# Side-chain swaps in a nanobody against EthD

The target is the ethyl tert-butyl ether degradation protein EthD from Novosphingobium: MVKMRMIALTTPKPGREQEFHDWYNNCHLPELVNQFGFTQASRWELVAKLMGSDTNPYLAIYEWEAEDPMAFLGQMGEAAQSGKLTQSDAQDFGTCYTAVFQALGEPVLPS

The starting binder is a 113-residue nanobody (VHH): DVQLQASGGGSVQAGGSLRLSCVASQNVLRNFLAGWYRQVPGSQRERVALISARKSSYAGSVEGRFTISRDNAKNSIYLQMNNLKPEDSAVYYCRADIFPGYWGQGTQVTVSS

Numbering runs sequentially along each chain, without an antibody scheme. All structures and binding effects here are computed, and none is measured.

The site centres on a helical stretch of the target from Pro69 to Gln81, with Met6, Phe36 and Gln102 nearby. At the start, the binder's CDR2 residues Ser52, Lys55 and Ser57 surround target Met70, and Leu33 in CDR1 meets target Leu73. In CDR3, Arg95 and Ile98 lie against the helix, while Phe99 occupies a hydrophobic patch. Framework residues Tyr37 and Arg47 engage target Glu78, and Trp103 hydrogen-bonds to target Gln81.

## L33W+S52P+I98P

Predicted affinity for L33W+S52P+I98P drops sharply, so the starting design remains the running best. The original residues touch target Leu73, Met70, Met76 and Gly77. The mutant has no reliable pose, so crowding by tryptophan and loop distortion by proline are only possibilities.

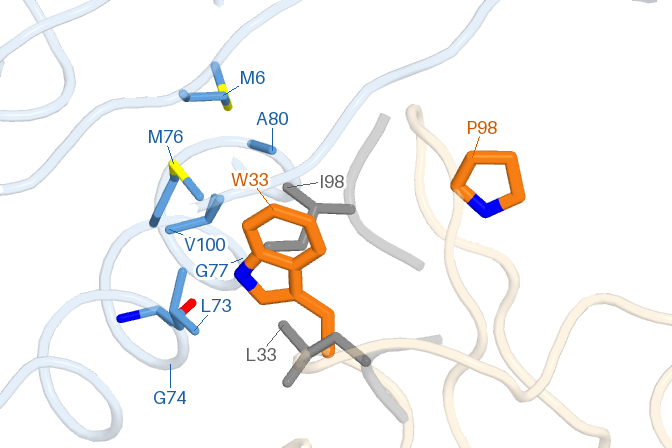
I98P and L33W are laid onto the earlier pose near target Leu73, Met76 and Gly77, with old side chains gray, new ones orange and target residues blue. Here and below, any dashes link polar atoms that lie close in one sampled model; the discussion ignores those that don't recur across predictions.

## S52F+F99M

The binder carrying S52F+F99M is predicted to fall far short of the running best. It cannot be placed with confidence. Phe52 may be too bulky beside target Met70, and flexible Met99 may poorly replace a ring that rests on target Met6, Phe36, Met76 and Ala80.

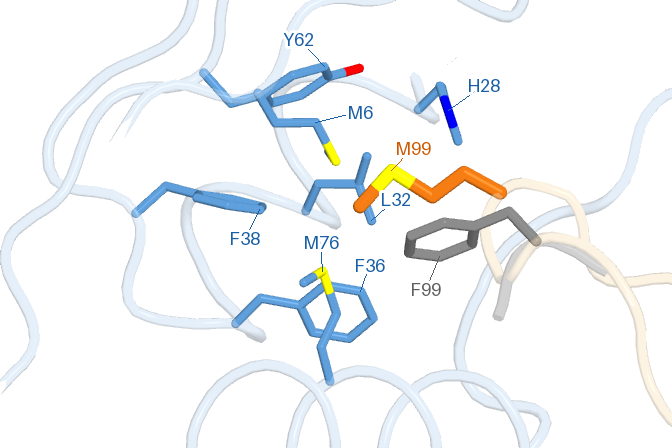
F99M appears with target Met6, Phe36 and Met76.

## L50I+S52H+F99N

On this prediction, L50I+S52H+F99N would make binding much weaker. Again no trustworthy pose emerges. Binder Leu50 only grazes the target, so likelier causes are the ring at position 52 and a polar amide facing the hydrophobic patch.

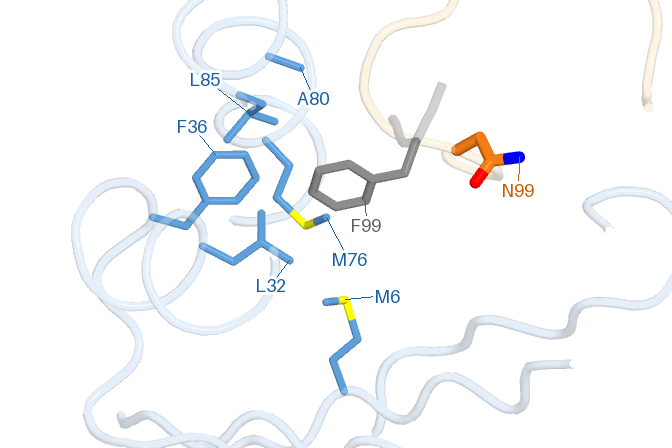
F99N is drawn among target Met6, Phe36, Met76 and Ala80.

## S57Y+F99W

The sequence containing S57Y+F99W binds more tightly in the model and becomes the running best. Tyr57 keeps serine's contact with target Met70 and extends to Ala71. Trp99 holds target Phe36 and Ala80 but, in this pose, leaves Met6 and Met76.

Binder Tyr37 gains a hydrogen bond to target Glu78, as does the binder's Gly101 backbone to target Gln81, while binder Ile98 and Trp103 lose some packing. Tyrosine's longer reach may help, but neither swap is tested alone.

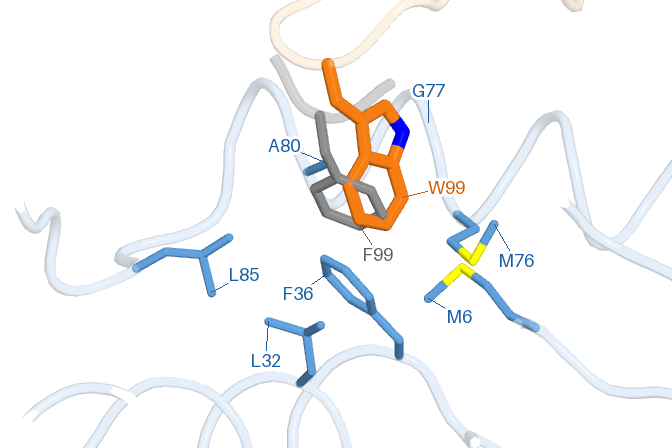
F99W is shown beside target Met6, Phe36, Met76 and Ala80.

## K55Q+S56Y

K55Q+S56Y registers as a predicted affinity gain, and both swaps carry forward. Gln55 lies against target Met70 as lysine does, and its amide adds a hydrogen bond to target Gln102. Binder position 56 only brushes target Met70 before and after. Binder Trp103 also gains a hydrogen bond to target Gln81, and these polar links may outweigh packing lost at target Met70 and Phe36.

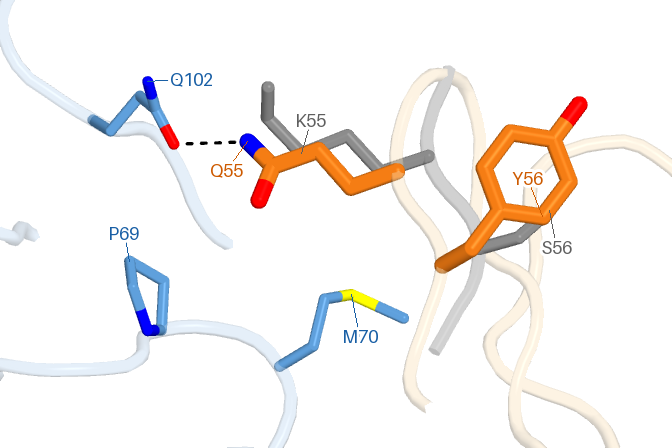
K55Q and S56Y appear with target Pro69, Met70 and Gln102.

## F32T+D97Y+P100F

In silico, F32T+D97Y+P100F should leave affinity about the same, and the running best stands. Neither Thr32 in CDR1 nor Tyr97 in CDR3 makes lasting contact. Phe100 trades proline's glancing touch on target Gln81 for packing against target Phe93, and binder Ile98 and Trp99 gain contacts too. Extra contact evidently need not improve a prediction.

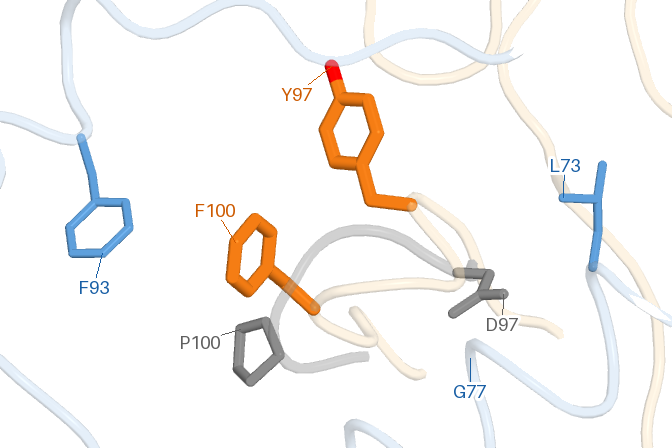
P100F and D97Y are drawn with target Leu73, Gly77 and Phe93.

## F32T+S52A+A53V

Predicted affinity for F32T+S52A+A53V goes up, making this mutant the running best. Ala52 keeps the contact with target Met70, and binder Tyr57 regains its own. A small side chain without a hydroxyl plausibly suits the nonpolar methionine. Binder positions 32 and 53 have no stable target contact before or after, though they could contribute through loop shape.

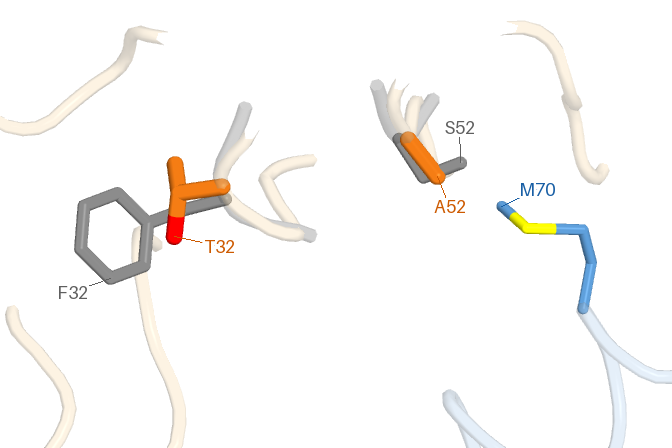
S52A and F32T are shown with target Met70.

## L33E+I98L

With L33E+I98L, the binder is predicted to underperform the running best by a wide margin. Glu33 still touches target Leu73, reaches Met70 and hydrogen-bonds to the Gly74 backbone, but a charge on this nonpolar surface is probably costly. Leu98 loses isoleucine's hold on target Met76 and Gly77. Binder Tyr37 also lets go of target Glu78.

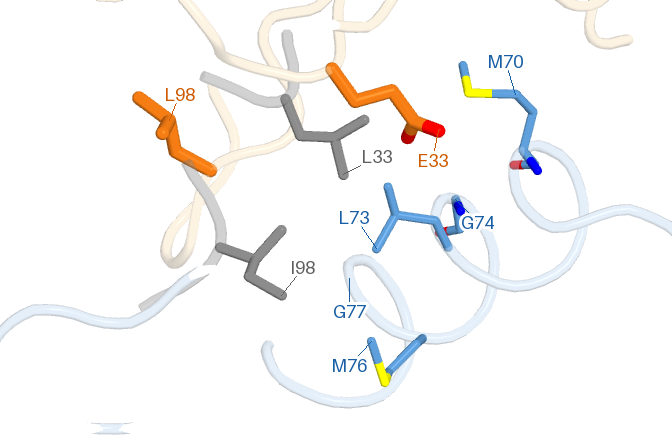
L33E and I98L appear along target Met70, Leu73, Gly74, Met76 and Gly77.

## A52R+Y56V

By this calculation, A52R+Y56V would weaken binding greatly. There is no dependable pose to inspect. Binder Tyr56 hardly meets the target, so suspicion falls on the long, charged arginine replacing alanine beside target Met70.

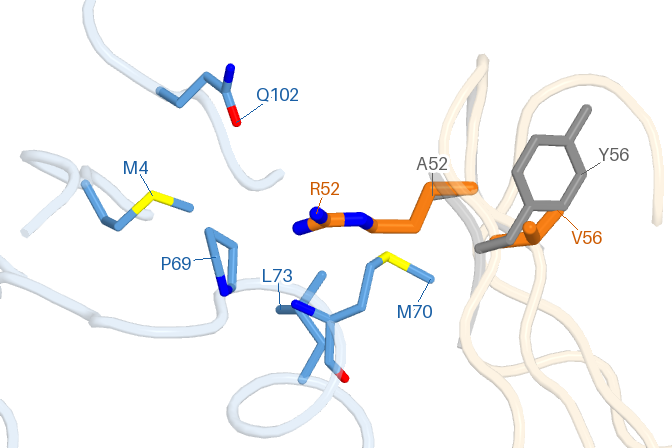
A52R and Y56V are overlaid on the earlier pose near target Pro69, Met70 and Leu73.

## Q55E+R95E

The sequence containing Q55E+R95E is modelled as binding far more loosely. Glu55 stays on target Met70 but loses the hydrogen bond to Gln102. Glu95 exchanges arginine's packing and backbone hydrogen bond at target Gly77 for a bond to target Gln81, and binder Tyr37 leaves target Glu78. Both swaps remove hydrogen-bond donors and add negative charge, either of which could matter.

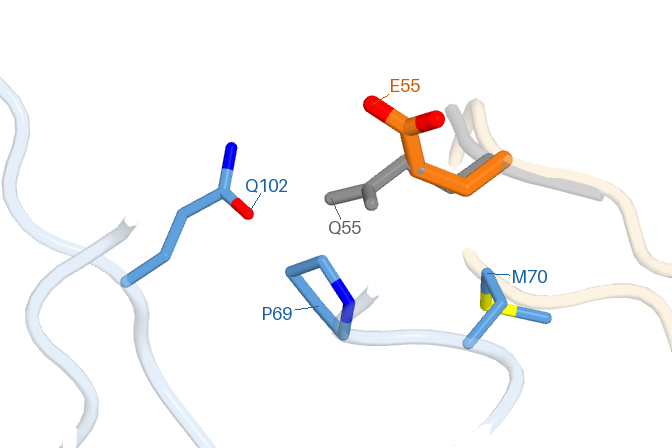
Q55E is drawn beside target Pro69, Met70 and Gln102.

## L33V+Y57E

L33V+Y57E signals a large predicted affinity loss. Val33 still meets target Leu73, and Glu57 still meets target Met70 and Ala71. However, the new carboxylate sits near target Asp68, suggesting repulsion. Binder Tyr37 again loses target Glu78.

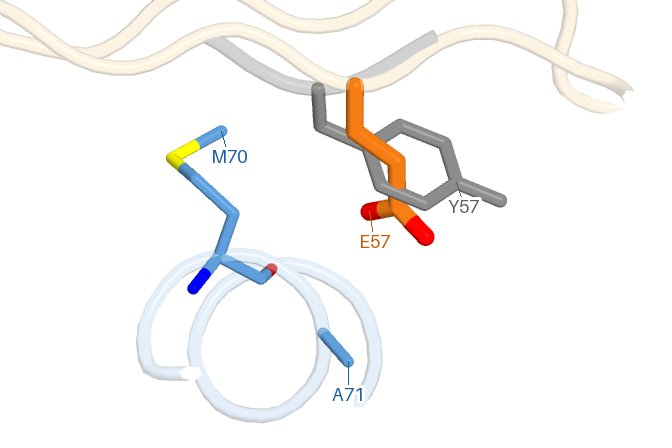
Y57E appears with target Met70 and Ala71.

## Y57L+I98V+G101D

In silico, Y57L+I98V+G101D should lower affinity. Leu57 keeps target Met70 but misses Ala71, while Val98 gives up target Met76 and Gly77. Asp101 in CDR3 settles against target Gln81, apparently too little to offset the shorter side chains and the lost link between binder Tyr37 and target Glu78.

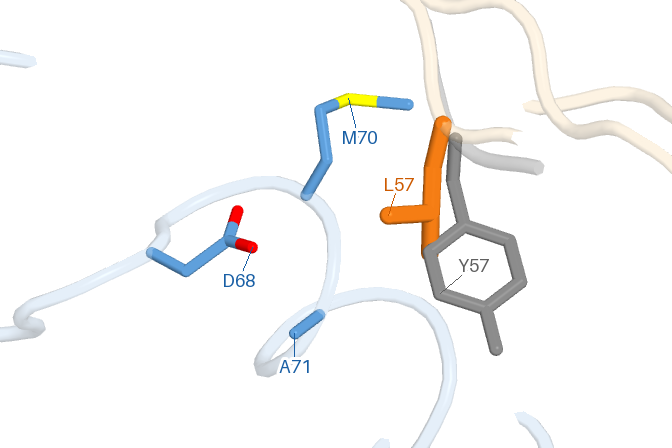
Y57L is shown near target Asp68, Met70 and Ala71.

## L50F+Q55N+Y57D

Predicted affinity for L50F+Q55N+Y57D falls steeply. Phe50 presses on target Met70, Leu73 and Gly74, where leucine makes only light contact. Asn55 loses the bond to target Gln102, and Asp57 loses target Ala71. The pose shifts, perhaps wedged by the new ring, and the binder's Tyr37 and Arg95 lose their hydrogen bonds to target Glu78 and Gly77.

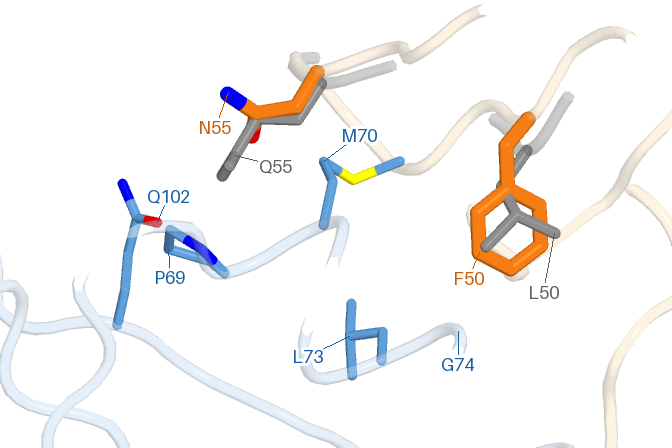
L50F and Q55N are drawn with target Met70, Leu73, Gly74 and Gln102.

## D97Y+W99F

The binder carrying D97Y+W99F outperforms the running best in predicted binding and replaces it. The restored Phe99 contacts target Met6, Phe36 and Ala80, whereas tryptophan in the preceding design also reaches target Leu32 and Met76. Binder position 97 makes no lasting contact in either form. The contacts do not explain this gain.

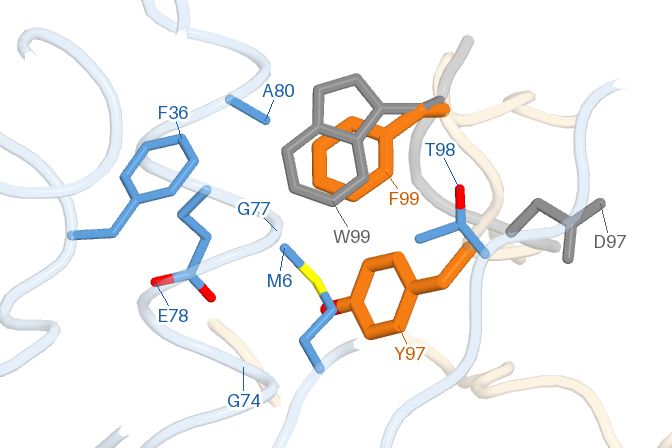
W99F and D97Y appear with target Met6, Phe36, Gly77 and Ala80.

## L50E+I51Y

On this prediction, L50E+I51Y would make binding far weaker. Both CDR2 positions merely skim target Met70 before and after. Binder Arg47 abandons its salt bridge with target Glu78 for a hydrogen bond to the target's Met70 backbone, and binder Tyr37 loses that glutamate too. The new acid may draw the arginine away.

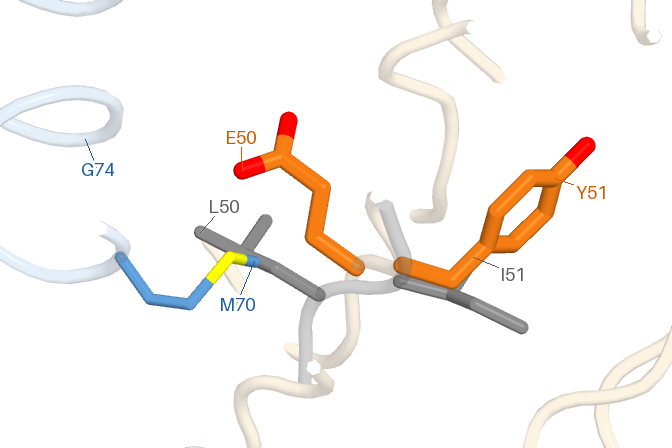
L50E and I51Y are shown beside target Met70 and Gly74.

## Y97F+P100F

The sequence containing Y97F+P100F is expected to bind more loosely. Both positions acquire contacts: Phe97 rests on target Gly77, and the Phe100 backbone hydrogen-bonds to target Gln81. Meanwhile binder Phe99 loses target Phe36 and Ala80, and binder Trp103 loses its bond to target Gln81. CDR3 seems to trade more useful contacts for lesser ones.

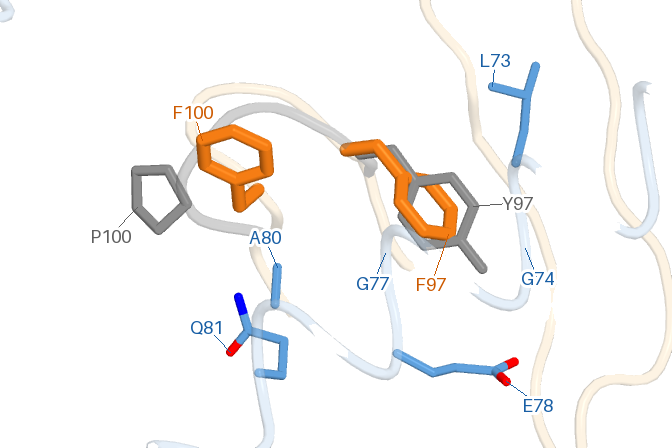
P100F and Y97F are drawn along target Gly77, Ala80 and Gln81.

## The overall best design

The best design comes from the D97Y+W99F mutant and is predicted to bind far better than the start, with a confidently modelled interface. It carries F32T+S52A+A53V+K55Q+S56Y+S57Y+D97Y, with position 99 back at phenylalanine.

Its sequence is: DVQLQASGGGSVQAGGSLRLSCVASQNVLRNTLAGWYRQVPGSQRERVALIAVRQYYYAGSVEGRFTISRDNAKNSIYLQMNNLKPEDSAVYYCRAYIFPGYWGQGTQVTVSS

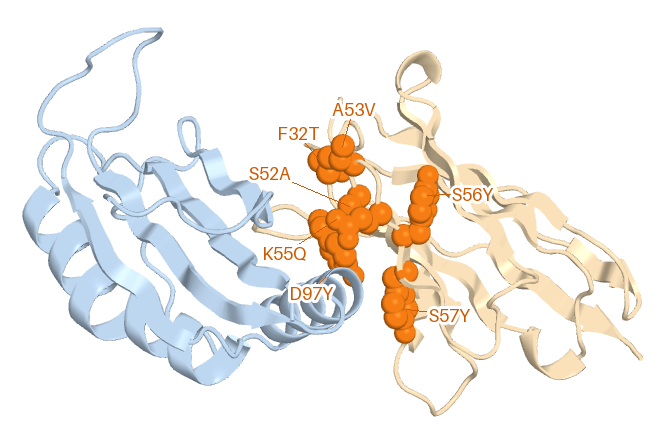
The whole complex shows the target in pale blue and the binder in pale orange, with side chains changed from the start as orange spheres.

## What this target wants from a binder

Around target Met70, the predictions favor a small residue such as alanine at binder position 52, glutamine at 55 to reach target Gln102, and tyrosine at 57 to cover target Ala71. They also favor binder Leu33 against target Leu73, and an aromatic ring at 99 in the patch formed by target Met6, Phe36 and Ala80. Because the swaps come in groups, these preferences are inferences.

The favored polar contacts join binder Tyr37 and Arg47 to target Glu78, binder Arg95 to target Gly77 and Gln81, and binder Trp103 to that same glutamine. Loss of the Tyr37 link recurs in mutants predicted to bind worse, although the tyrosine itself is never swapped.

The predictions argue against bulk or proline at binder position 52, a large ring at 50, replacing Ile98, and acidic side chains at 33, 50, 55, 57 or 95. They favor preserving the established contacts over adding new ones at their expense.